# Designing a minibinder for a GreA/GreB domain protein

Our target is the transcription elongation factor GreA/GreB C-terminal domain-containing protein from a Syntrophomonadaceae bacterium.

Target sequence: MSKKVTLSKFVFDRLSKHMEDFTDVQNKLLNDNEIVPATERKTHQEIFMQYINHLERLLKEAQITDSEDKSLPCVTLGSVVELENLENKRINKILVTYPTACSLVDKKIKVSSTSYNSPVGKALFLKKPGDTVEVIAPGGKFKYRIKSVDLMIS

Starting binder: MTLEEFLELIVFKPGYKTLMFLHLMDMVIDEKDEEKREQLLNQIDEKAKETSKEELEKMIKILEYFIKESDEEDAELFKKILKIFKKHLKKH

Modelled complex:
Amino acid sequence: MSKKVTLSKFVFDRLSKHMEDFTDVQNKLLNDNEIVPATERKTHQEIFMQYINHLERLLKEAQITDSEDKSLPCVTLGSVVELENLENKRINKILVTYPTACSLVDKKIKVSSTSYNSPVGKALFLKKPGDTVEVIAPGGKFKYRIKSVDLMIS
Amino acid sequence: MTLEEFLELIVFKPGYKTLMFLHLMDMVIDEKDEEKREQLLNQIDEKAKETSKEELEKMIKILEYFIKESDEEDAELFKKILKIFKKHLKKH
């Protein structure tokens, strides 16, 4: 039995609504070949299944506190992840999002972002504060520690 | 609208329609061929026709934020899309 996770009521309510909305959204996304090409459908489907299953378990087992803390117990869509590069100790924040939103945000909004299906995004998705992750990307192999995960930029 | 409010709309709780329109908007910005760009704008127009009042209002807010943050060339393209959404909103 894994450790019980504590969620603020604020986060619990937001994740509950998010999971309901995402469940509807993911079905429509998977059937839209312009957004999710047929060659990528299986990869996205596996990511979505893991995400929904994880959120369902988290929300079912969570202990709820009466607070307004925005800390998240794991990397979700719409989370801001504070990453420490373990080689140079630099700390950066990155927003985890949908591929389509990521592209426009990167182009027009001065916010670092990654999509759930990028090498970085896949490595971070559903990981917890304190976890170390290894990312294999075109630029090389990178090791990070997740310092914090928060719901959106405050 | 603050950055936080904007990101909530497109990242944390986008509906399918929001993601679809963001995809089309990204394609419009990247398209160099004027004829293909007009086809994308027409596709946005057709999709907006079947879009709820609430979603149209949401997309207008999103576009206004992008227009504010964009250079002149891209802002003009977003303004064309904004006009499309405002046209369909008035029909509600």

Every structure and outcome here is a model's prediction; none comes from an experiment.

## The binder's central helices

We begin on binder helix 3, swapping Gln43 to Lys. Predicted affinity is essentially unchanged. The glutamine has no steady partner, while the lysine forms a salt bridge with the target's Glu34. An exposed ion pair competes with water, which may be why it adds so little.

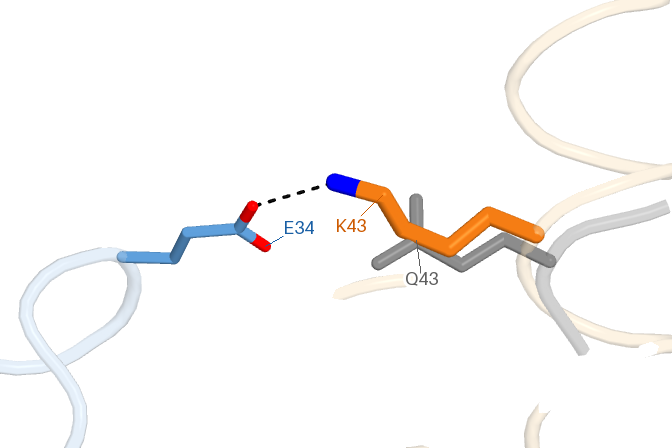
Gln43 to Lys near Glu34, with the old side chain gray, the new one orange and target residues blue. Here and below, any dashes link polar atoms that lie close in one sampled model; the text counts only contacts that most of the models share.

On helix 4, we swap Phe66 to Trp, and the variant ranks lower than the starting design. Phenylalanine rests against the target's Leu104, Lys108 and Ile109. Tryptophan loses Ile109, as does the neighboring binder residue Tyr65, suggesting that the larger ring disturbs a close fit.

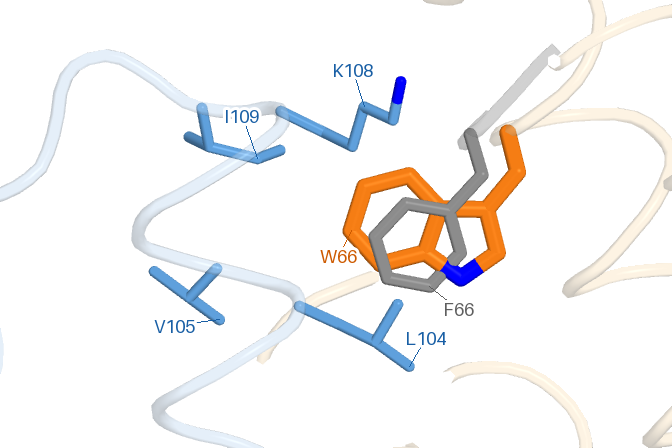
Phe66 to Trp, with the target's Leu104, Val105, Lys108 and Ile109.

Now take His23 to Ile, on helix 2. This comes out far behind in the prediction. Histidine hydrogen-bonds to the backbone of the target's Glu34 and lies against Ile35 and Thr100. Isoleucine's side chain cannot make that bond, but the model cannot place this variant reliably, so we have no new contacts to inspect.

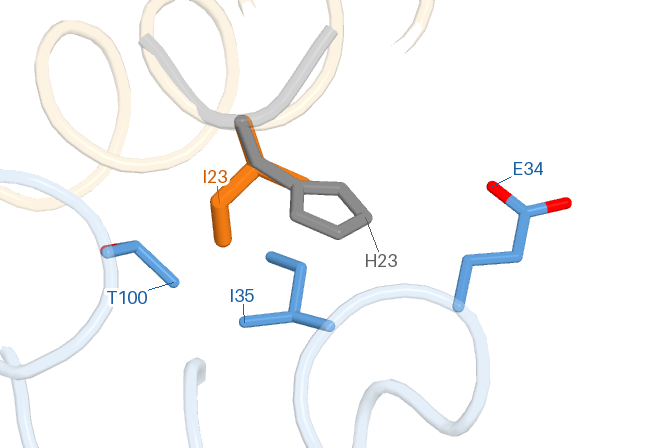
His23 to Ile, with the target's Glu34, Ile35 and Thr100.

Earlier in that helix, Tyr16 to Lys is predicted to weaken binding greatly. Tyrosine covers the target's Lys28, Leu29 and Asp32, and hydrogen-bonds to the aspartate. Lysine keeps only Lys28, a like charge. A flexible chain seems a poor substitute for a broad ring.

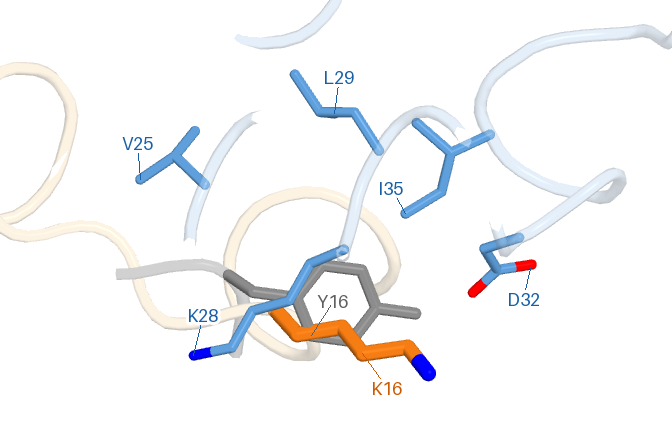
Tyr16 to Lys, with the target's Lys28, Leu29, Asp32 and Ile35.

## The loops and helix 1

In the loop after helix 4, Ser70 to Asp leaves the ranking about the same. Serine only grazes the target's Lys108, and aspartate finds no lasting partner despite the positive charge nearby. Contacts shift elsewhere with no net benefit, and the starting design remains the running best.

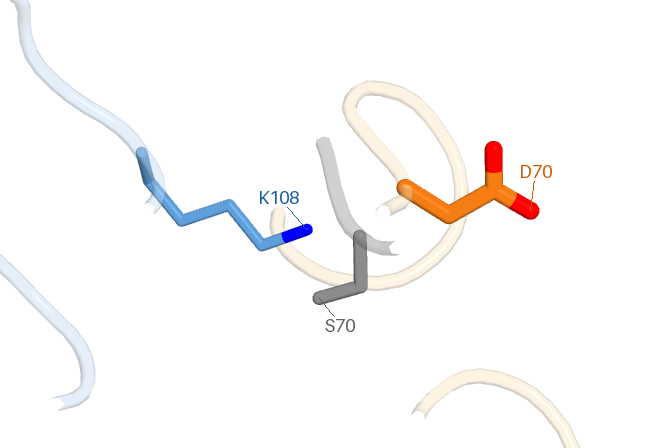
Ser70 to Asp near the target's Lys108, with the old binder laid onto the new pose.

In the loop after helix 1, we swap Lys13 to Ile. Predicted affinity increases. Lysine hardly reaches the target's Asp21, whereas isoleucine settles against both Lys17 and Asp21, and the backbone of binder Gly15 gains a hydrogen bond to Asp21. Charged residues have nonpolar stems, and a compact hydrophobic group may use these while steadying the loop. We carry Ile13 forward in the new running best.

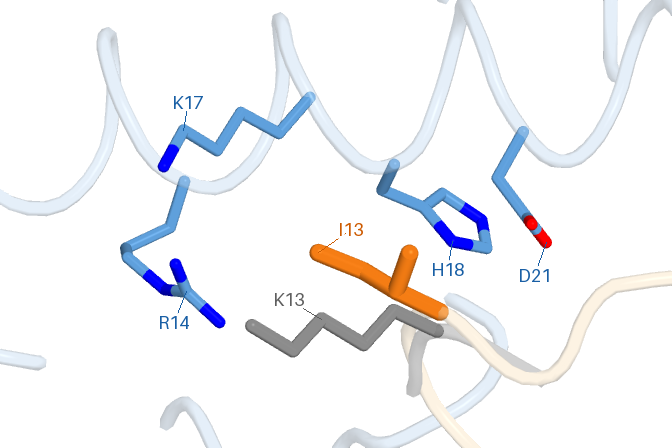
Lys13 to Ile, with the target's Arg14, Lys17, His18 and Asp21.

On helix 1, Phe6 to Met ranks level with that design. The ring touches the target's Ile109, while methionine has no steady contact. Binder Leu7 picks up the target's Met152, which may compensate.

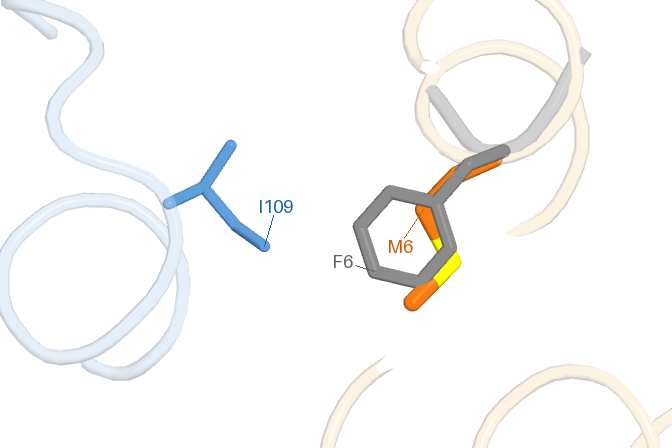
Phe6 to Met, with the target's Ile109.

Near the amino terminus, Leu3 to Lys also makes little difference to the prediction. Leucine leans on the target's Val111, and lysine leans on Ile109 instead. A long side chain can offer its carbon stem while leaving its charge in water.

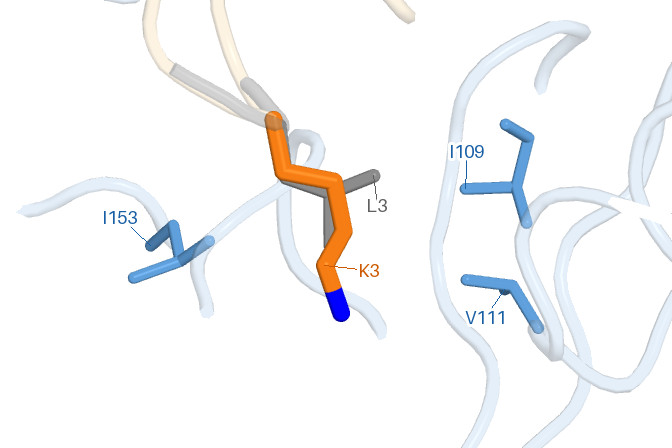
Leu3 to Lys, with the target's Ile109, Val111 and Ile153.

## Helix 2 and the flanking helices

We return to His23 to Ile, now with Ile13 in place. The variant ranks far lower than the running best. This time we can read the contacts: isoleucine still meets the target's Ile35 and Thr100, but the hydrogen bond to the Glu34 backbone is gone, and helix 1 changes partners. Hydrophobic packing apparently cannot replace that bond.

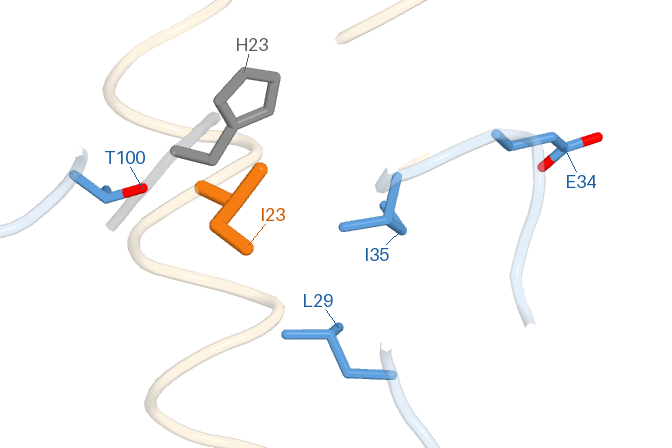
His23 to Ile, with the target's Leu29, Glu34, Ile35 and Thr100.

With Tyr16 to Phe, predicted affinity holds about steady. Removing the hydroxyl costs the hydrogen bond to the target's Asp32, but the ring still covers Lys28, Leu29 and Asp32, and now reaches Ile35. Set beside the lysine variant, this suggests that the ring matters more than the hydroxyl.

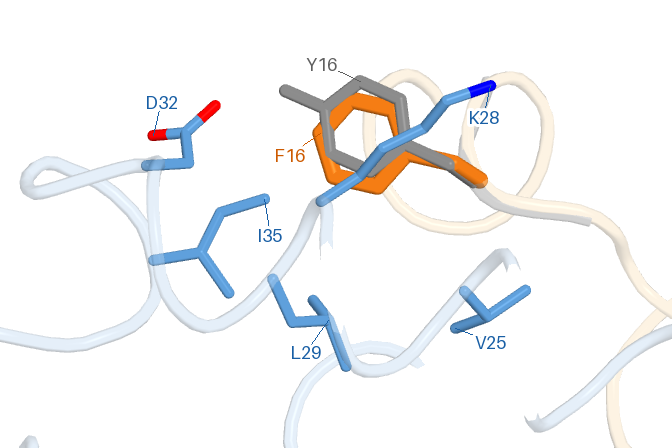
Tyr16 to Phe, with the target's Lys28, Leu29, Asp32 and Ile35.

Over on helix 5, Leu77 to Lys comes out about even. Neither side chain makes steady contact with the target, so even this sharp change in chemistry has little to act on.

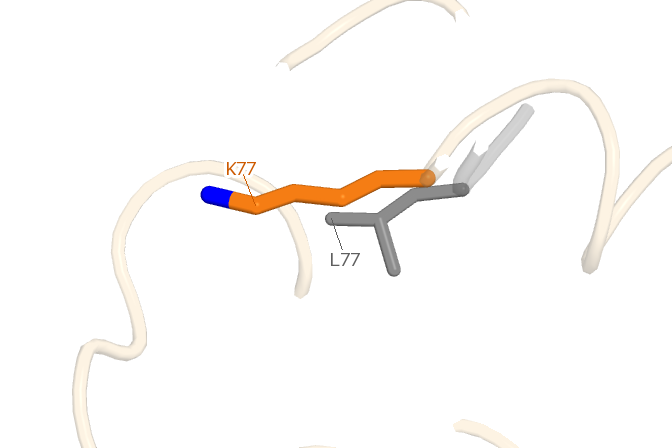
Leu77 to Lys, with no target residue close enough to draw.

Next comes Glu8 to Asp on helix 1, and the ranking scarcely moves. Both acids form a salt bridge with the target's Arg14. Arginine is long and flexible, and can presumably accommodate the shorter partner.

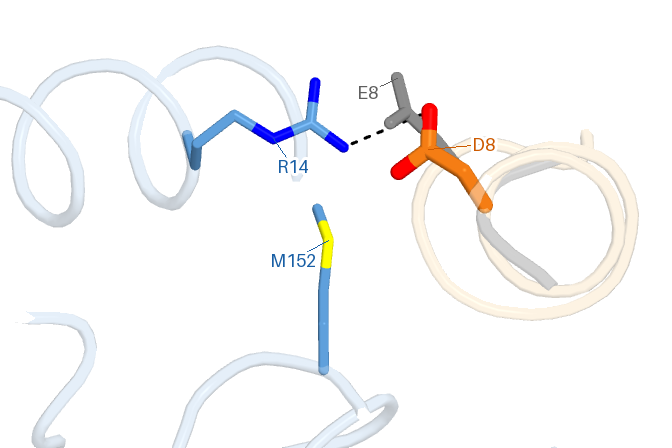
Glu8 to Asp, with the target's Arg14 and Met152.

Swapping Leu3 to Gln is predicted to leave binding much as it is. Like lysine, glutamine trades the target's Val111 for Ile109. This position seems tolerant, and the running best still carries only Ile13.

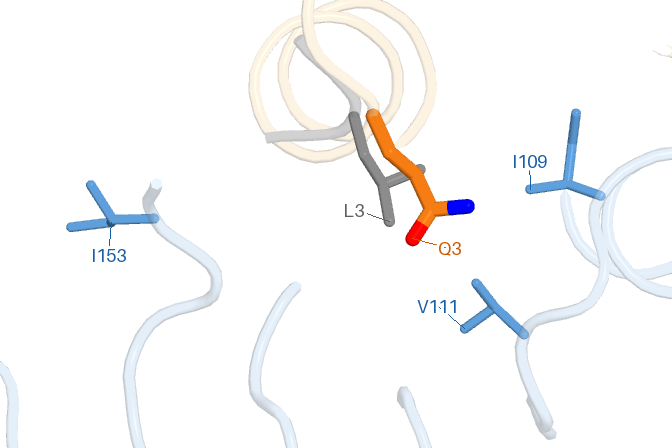
Leu3 to Gln, with the target's Ile109, Val111 and Ile153.

## Around the target's Tyr98, His18 and Lys108

On helix 2, we swap Leu19 to Phe. Predicted affinity decreases sharply. Leucine sits against the target's Leu29 and Tyr98, and phenylalanine keeps both and adds Ile35. Yet helix 1 rearranges, with binder Leu7 losing the target's Leu95. The bulky ring may force the whole binder to sit differently, so an extra contact need not mean a better fit.

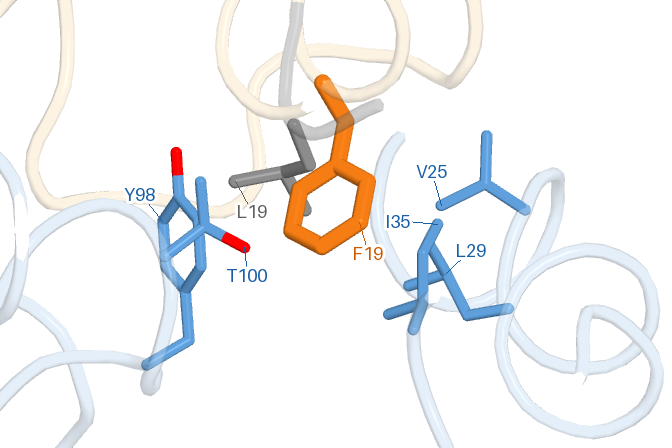
Leu19 to Phe, with the target's Leu29, Ile35, Tyr98 and Thr100.

At the same position, Leu19 to Gln comes out ahead in the prediction. Glutamine preserves the packing against the target's Leu29 and Tyr98 and adds a hydrogen bond to Thr100. Binder Leu7 and Ile10 also reach the target's Val105, although helix 2 gives up some packing. The site seems to suit a slender side chain with a polar tip. Gln19 joins Ile13 in the running best.

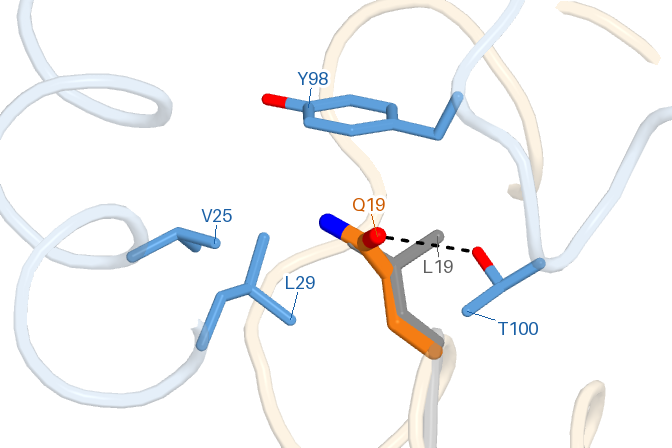
Leu19 to Gln, with the target's Val25, Leu29, Tyr98 and Thr100.

At the end of helix 1, Phe12 to Leu ranks alongside the new running best. Leucine gives up the target's Leu15, Leu151 and Ile153, but retains Arg14, His18 and Met152, along with the backbone hydrogen bond to His18. What remains may be the part that matters most.

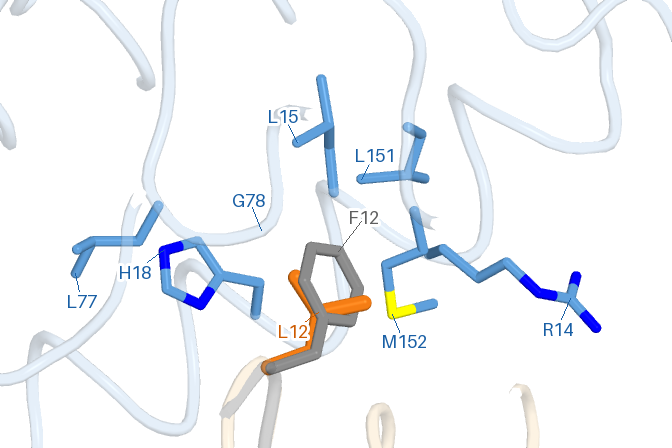
Phe12 to Leu, with the target's Arg14, Leu15, His18, Leu151 and Met152.

On helix 5, Asp74 to Phe is predicted to weaken binding. Aspartate both touches the target's Lys108 and forms a salt bridge with it. Phenylalanine keeps the contact but cannot pair with the charge, which is the likely cost.

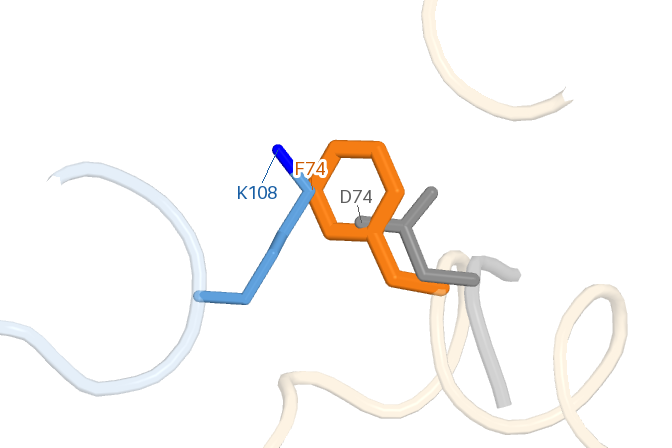
Asp74 to Phe, with the target's Lys108.

In the adjoining loop, Ser70 to Trp comes out behind in the prediction. Where serine merely brushes the target's Lys108, tryptophan lies against it and hydrogen-bonds to its backbone. But binder Phe66 and Asp74 both lose their packing on that lysine. Since the small aspartate is tolerated here, the ring probably crowds out better partners.

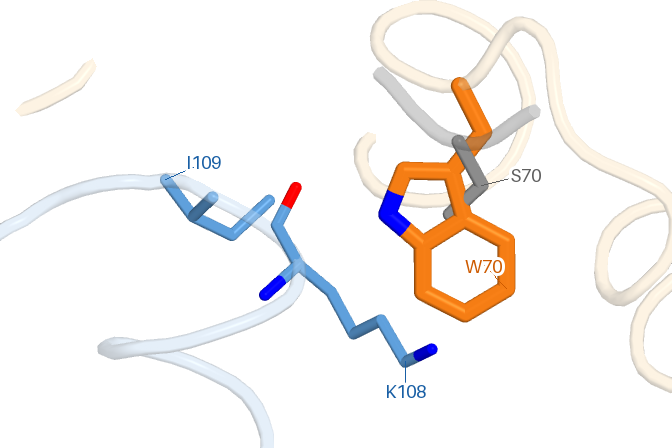
Ser70 to Trp, with the target's Lys108 and Ile109.

## The whole interface

The overall best design combines Lys13 to Ile with Leu19 to Gln. It ranks far higher than the start, and its interface is predicted with confidence.

Final binder: MTLEEFLELIVFIPGYKTQMFLHLMDMVIDEKDEEKREQLLNQIDEKAKETSKEELEKMIKILEYFIKESDEEDAELFKKILKIFKKHLKKH

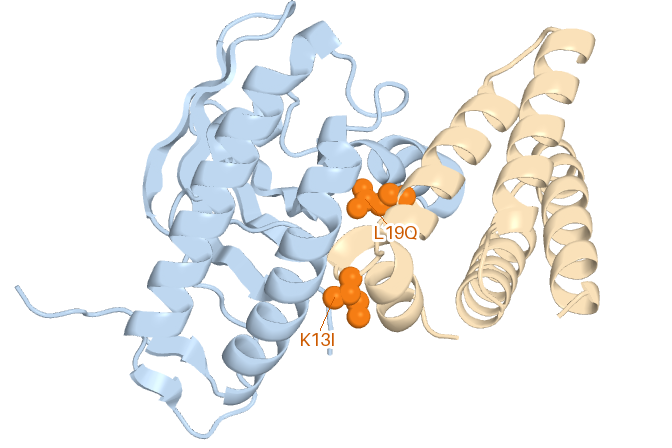
The final complex, with the target pale blue, the binder pale orange and the changed side chains as orange spheres.

So what does this target want? On binder helix 2, the predictions favor histidine at 23 to hydrogen-bond with the target's Glu34 backbone, an aromatic ring at 16 over Lys28 and Leu29, and glutamine at 19 to reach Thr100. In the preceding loop, they favor isoleucine at 13 against the target's Lys17 and Asp21. Around the target's Lys108 and Ile109, they favor phenylalanine at binder position 66, aspartate at 74 and a small residue at 70.

Helix 1 appears more forgiving. Either acid serves at 8, leucine can replace phenylalanine at 12, and positions 3 and 6 accept the swaps tried.

The predictions argue against added bulk at 19, 66 and 70, against lysine at 16, and against hydrophobic replacements that remove the hydrogen bond at 23 or the salt bridge at 74. In these models, a new contact tends to pay off only when the important ones around it survive.